Client: What is the target, and where is the binder meant to sit?

Consultant: It is a HicB family antitoxin from a type II toxin-antitoxin system of an unclassified Bosea. The site combines strands and loops, bearing small polar and hydrophobic side chains, with a mostly acidic helical region.

Client: Here is the target sequence: MPRVIALIHQSAGVFGISFPDFPGCLCSADSLDETLRRGTRALTRHVAAMVADGLAIPAPRPLAALRTAPDFAEDIAEAVRIVAVDLPVPEPRPFAPAGAARIGLGWH

And here is the starting minibinder, 73 residues long: MSEEEVRELARGFANLFGRMIVKAYLRSGGEADPEEMFESTLEVFKFVLTEEQYEEAKEEMKKVIERLLREAQ

Structure prediction before any mutation:
């Protein structure tokens, strides 16, 4: 399974998790364990939404590559935890003949 | 919590996540909505603050995000 780097930051007793390769995927909680659980679920939903929209899923960059990216060096330096989580892979749907045939003619 | 403690908590949180929100806005070419992203990160405060404290924290965070957006332009 490809791995996605997550950054966990803490401020004022609140933890937040972000994913450098999935920049709209953020969440927070009042403990590190809950933040990681919520973050993993949020990434799963984010990837599922991208797939539903027909978007390509980017290959996640390893930590070494992120450390050299100019946008993320400070975020990595400030993280209280860096975690690698499995990239969620949406379960492949078998082709559904009725559903696929019905949809509007302008969408592909 | 005192009012000053609420504002300090809000400033710290908004400074932390505001940079990430501004980066997402800039990478989207201005398409991503910073206020919508900001509001999606507020949920933790609903469990630790009264409604009055939550609204005060929300207003303080908006000030921080607005400042960060101005500085990024």
């Amino acid at each position: 399974m490809p791995r996605v780097i997550a950054l966990i930051h803490q401020s004022a007793g609140v933890f937040g998790i972000s994913f450098p390769d999935f920049p709209g995927c953020l969440c927070s909680a009042d403990s590190l364990d809950e933040t990681l659980r919520r973050g993993t679920r949020a990434l799963t939903r984010h990837v599922a939404a991208m797939v539903a929209d027909g978007l390509a899923i980017p290959a996640p960059r390893p930590l070494a590559a992120l450390r050299t990216a100019p946008d993320f060096a400070e975020d990595i330096a400030e993280a209280v935890r860096i975690v690698a989580v499995d990239l969620p892979v949406p379960e492949p749907r078998p082709f559904a003949p009725a559903g696929a045939a019905r949809i509007g003619l302008g969408w592909h | 919590m005192s009012e000053e403690e609420v504002r300090e908590l809000a400033r710290g949180f908004a400074n932390l996540f505001g940079r990430m929100i501004v980066k997402a806005y800039l990478r989207s070419g201005g398409e991503a909505d910073p206020e919508e992203m900001f509001e999606s990160t507020l949920e933790v405060f609903k469990f630790v603050l009264t409604e009055e404290q939550y609204e005060e924290a929300k207003e303080e965070m908006k000030k921080v995000i607005e400042r960060l957006l101005r500085e990024a332009q």

How firm is the evidence?

Consultant: Every structure and outcome here is a computed prediction, with no experiment behind it. Each variant is built on the best design so far, the incumbent, and compared with it.

Client: What does R27I, in the binder's first helix, do?

Consultant: It leaves the score about level, so R27 stays. Neither the start nor this variant can be placed reliably on the target, which leaves no contacts to compare.

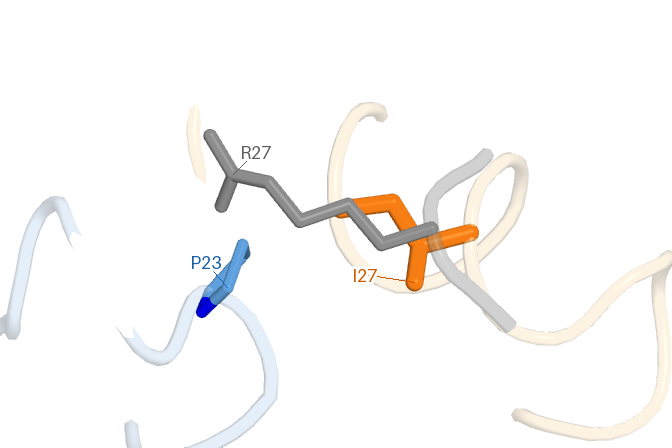
R27I is shown near target P23, with the old binder overlaid on the new pose, the old side chain gray, the new one orange and target residues blue. These views use one predicted model apiece and draw its polar contacts as dashes; the text counts only contacts that most of the models share.

Client: And L16T, in the same helix?

Consultant: That variant is far superior by the score and becomes the incumbent. The binder now has a credible pose, with its T16 resting against target S11. A small, partly polar side chain plausibly suits that serine better than leucine does, though the earlier pose is too uncertain to confirm this.

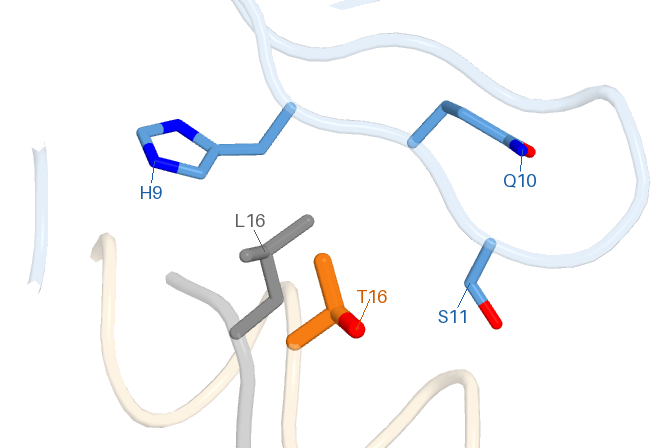
L16T is shown with target H9, Q10 and S11.

Client: What about M20E, one turn along?

Consultant: By the score it is far inferior. Binder M20 lies against target G16, I17 and L26, and with glutamate the pose becomes uncertain. Burying a charge on that nonpolar patch is probably costly.

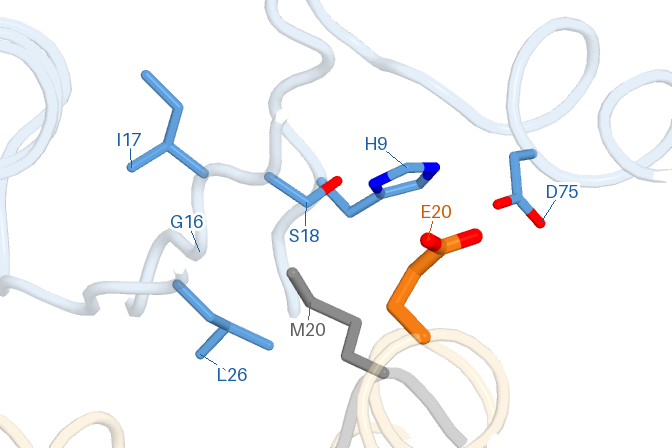
M20E is overlaid on the earlier pose, near target G16, I17 and L26.

Client: How does L9H fare, early in the first helix?

Consultant: It is far inferior to the incumbent. Binder L9 only grazes target A12, and histidine keeps no consistent contact. So small a difference does not explain so large a drop.

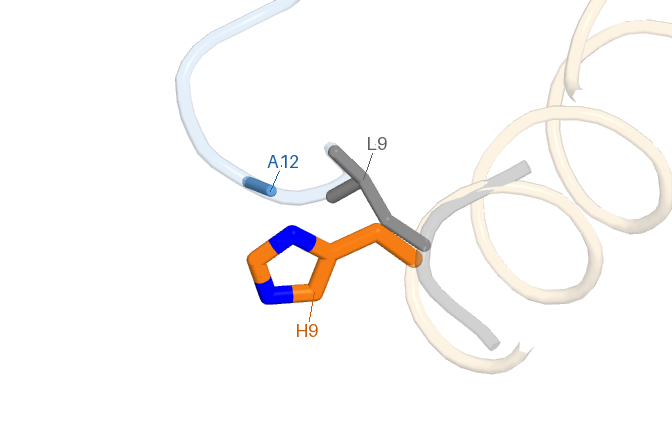
L9H is shown beside target A12.

Client: What if position 16 changes again, with T16K?

Consultant: The result is far inferior by the score. Lysine gives up target S11 to lie against target H9 and form a salt bridge with E78. Binder L9 gains packing on target A12, but binder F45 loses target V14. The long side chain may shift the binder, at a cost the new charge pair cannot repay.

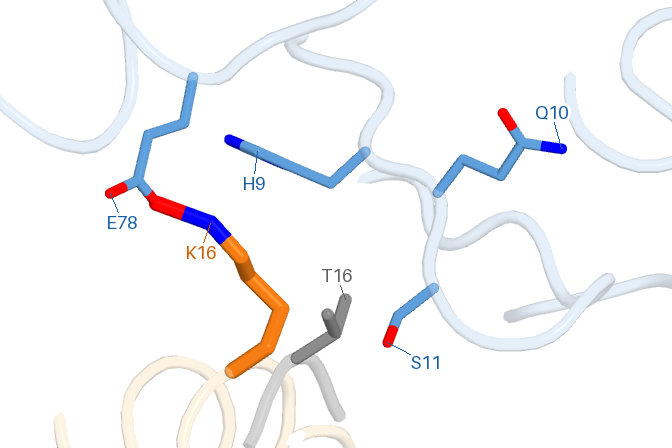
T16K is shown with target H9, S11 and E78.

Client: And a positive charge at position 20, M20R?

Consultant: It scores as far inferior. Methionine's fit against target G16, I17 and L26 gives way to an unreliable pose. Since both charges fail here, the patch seems to need a hydrophobic partner.

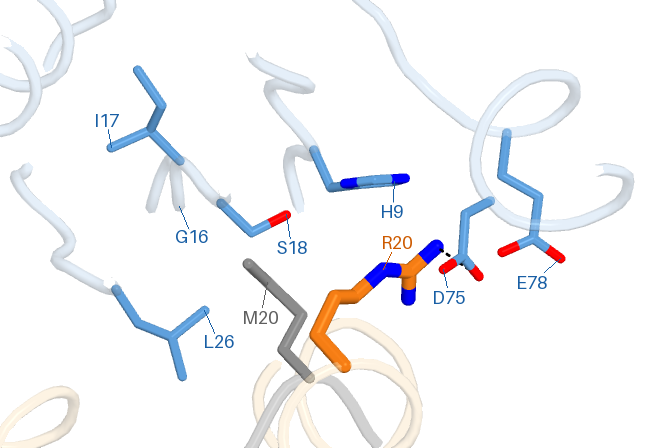
M20R is shown among target G16, I17, L26, D75 and E78.

Client: What happens next door with R19Y?

Consultant: That substitution is far inferior by the score. Binder R19 forms salt bridges with target E74 and E78, whereas tyrosine finds no lasting partner. Binder K23 also loses its bridge to target E74, although binder L9 gains contact with target A12. The likely cost is lost charge pairing along the acidic helix.

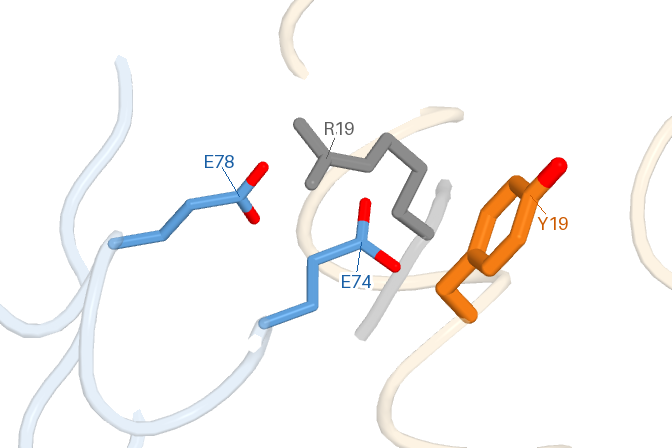
R19Y is shown with target E74 and E78.

Client: How about G12Y, also in the first helix?

Consultant: The score marks it far inferior. Binder G12 just brushes target S11, and with tyrosine no dependable pose emerges. Glycine probably allows a close approach that a large ring blocks.

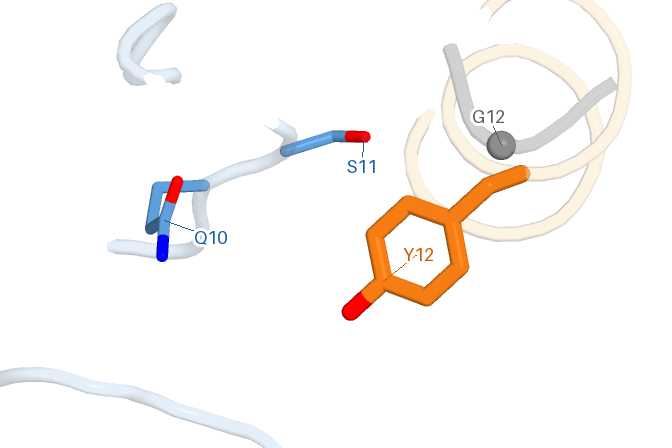
G12Y is overlaid on the earlier pose, beside target Q10 and S11.

Client: In the second helix, what does V44L do?

Consultant: It makes the design far inferior by the score. Binder V44 sits against target S28 and A29, while the leucine variant cannot be placed with confidence. Both residues are hydrophobic, so valine's compact shape appears to matter.

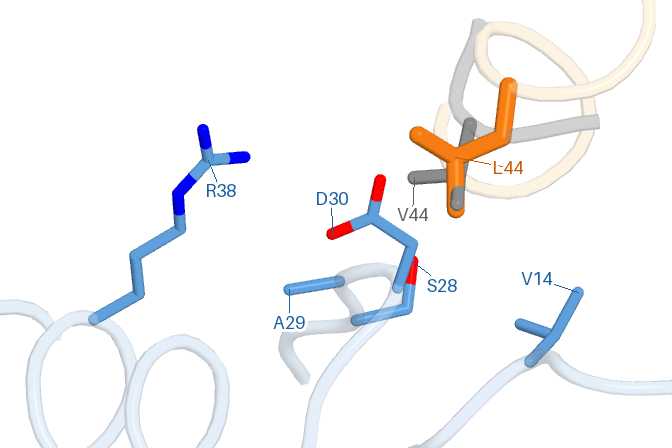
V44L is shown with target V14, S28, A29 and D30.

Client: And F47K, a turn farther on?

Consultant: This one is superior by the score, so K47 joins T16 in the incumbent. Binder F47 has no persistent target contact, and lysine ends up near target R38, a like charge. That does not explain the gain. Removing an unused hydrophobic ring might help, but that is conjecture.

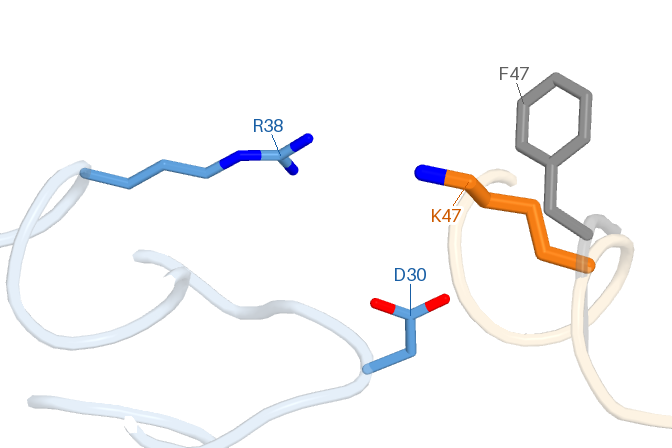
F47K is shown with target D30 and R38.

Client: What about V44N on that background?

Consultant: It is far inferior by the score. In the incumbent, binder V44 touches target S28, A29 and D30. Asparagine keeps the first two and makes hydrogen bonds to target S28, including its backbone, and R38. However, binder M20 loses target I17 and L26. The new polar bonds apparently fail to make up for that lost packing.

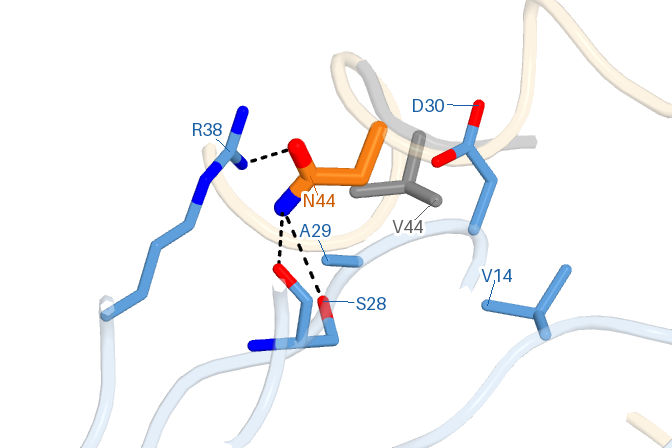
V44N is shown with target S28, A29, D30 and R38.

Client: How does T41Y, in the same helix, compare?

Consultant: By the score, the variant is far inferior. Binder T41 scarcely reaches target S28, whereas tyrosine spreads over target G16, L26, C27 and S28, with a backbone hydrogen bond to S28. Binder F17 gains target H9 and G16, but binder M20 trades target G16 and I17 for H9, and binder F13 loses target A12. The ring seems to crowd methionine off part of its patch.

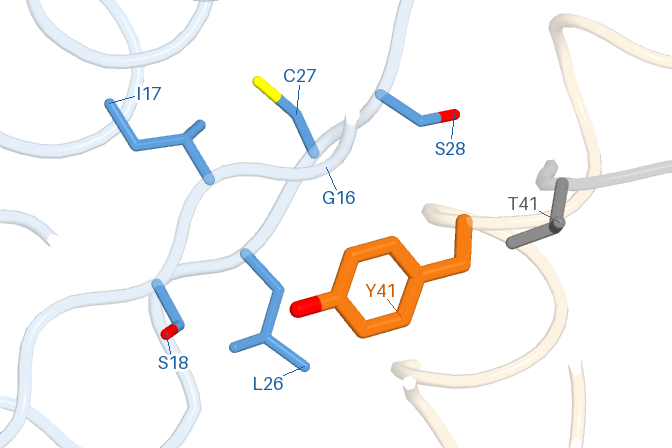
T41Y is shown with target G16, L26, C27 and S28.

Client: Back in the first helix, what does F13L give?

Consultant: A design that is superior by the score and takes over as incumbent. Like phenylalanine, leucine lies against target S11, A12 and V14 and makes a backbone hydrogen bond to S11. The gains come elsewhere, as binder L9, F17 and A32 settle against target A12, G16 and G24, respectively. The smaller side chain may let the whole binder seat more closely.

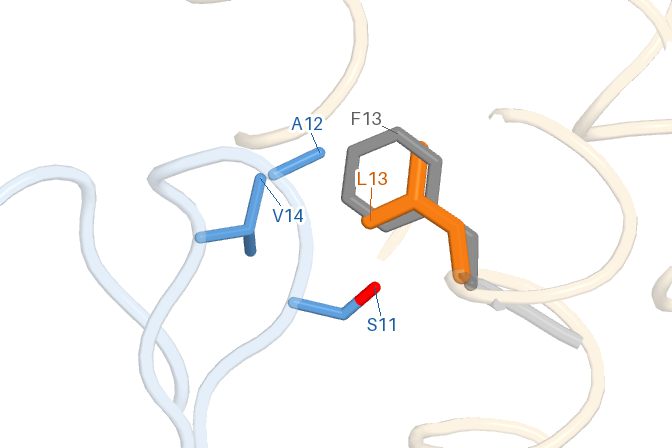
F13L is shown with target S11, A12 and V14.

Client: And V48L, in the second helix?

Consultant: The score is essentially unchanged, and V48 stays. Either side chain contacts target V14 and D30, suggesting more room here than at binder position 44.

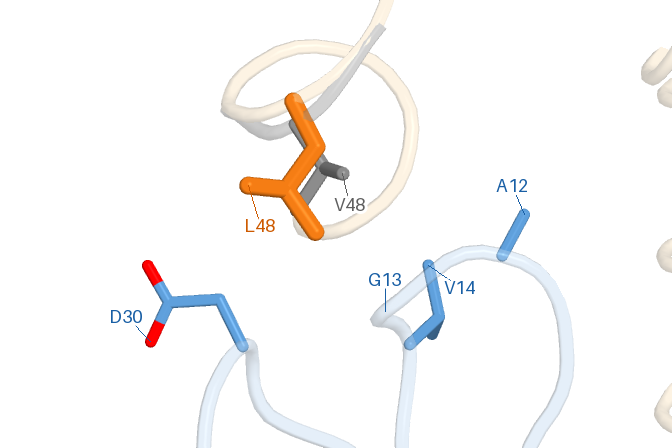
V48L is shown with target V14 and D30.

Client: What about an aromatic ring at position 9, L9Y?

Consultant: It is inferior by the score. Leucine and tyrosine both rest on target A12, so the contacts offer no explanation. Taken with histidine, this hints that the position prefers an aliphatic side chain to a ring with polar groups.

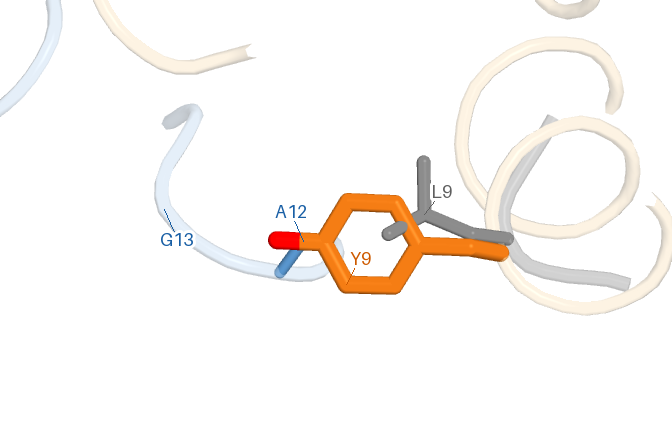
L9Y is shown with target A12 and G13.

Client: And K47M, in the second helix?

Consultant: It roughly ties with the incumbent, so K47 is kept. Methionine removes the like charge near target R38 and makes glancing contact with target D30. The tie suggests that lysine's charge is neither essential nor much of a burden.

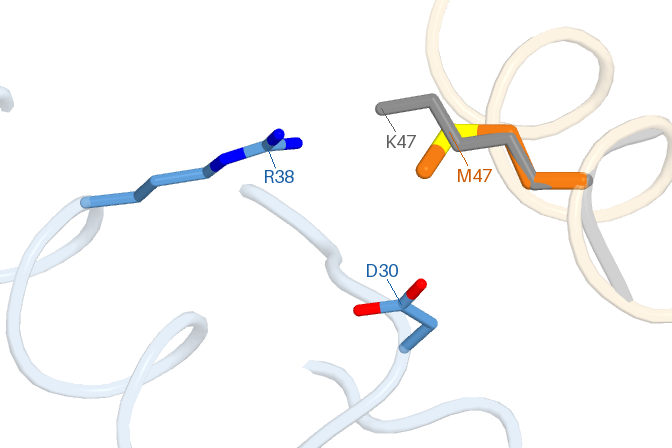
K47M is shown with target D30 and R38.

Client: Which design is best overall?

Consultant: The one carrying L16T, F47K and F13L. It is far superior to the start by the score, and its interface is predicted with confidence. Its sequence is: MSEEEVRELARGLANTFGRMIVKAYLRSGGEADPEEMFESTLEVFKKVLTEEQYEEAKEEMKKVIERLLREAQ

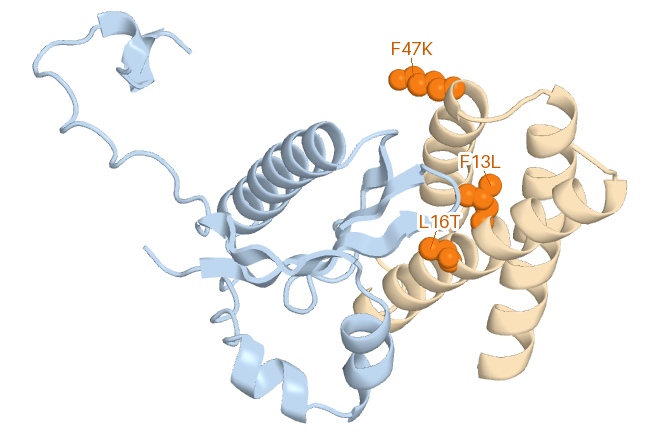
The final complex is shown with the target pale blue, the binder pale orange and the side chains changed by F13L, L16T and F47K as orange spheres.

Client: So what does this target want from a binder?

Consultant: The predictions favor a first helix that fits closely against target S11, A12 and V14, with leucine at binder positions 9 and 13, glycine at 12 and a small residue such as threonine at 16. Hydrophobic binder F17 and M20 then cover target V14 through I17, along with L26.

They also favor positive charge facing the acidic helix. Binder R19 pairs with target E74 and E78, binder K23 with E74 and D75, and binder R27 with D75, although only R19 has a substitution supporting its importance.

On the second helix, the favored residue at 44 is a compact valine, against target V14 and S28 through D30. Binder M37 and F45 add packing on target L26 and V14, respectively. Position 48 accepts valine or leucine, and 47 accepts lysine or methionine.

The predictions argue against charge at binder position 20, losing the arginine at 19, bulky side chains at 12, 16 or 41, rings at 9, 13 or 47, and leucine or asparagine at 44. An added salt bridge or hydrogen bond is not expected to help if it comes at the expense of existing hydrophobic packing.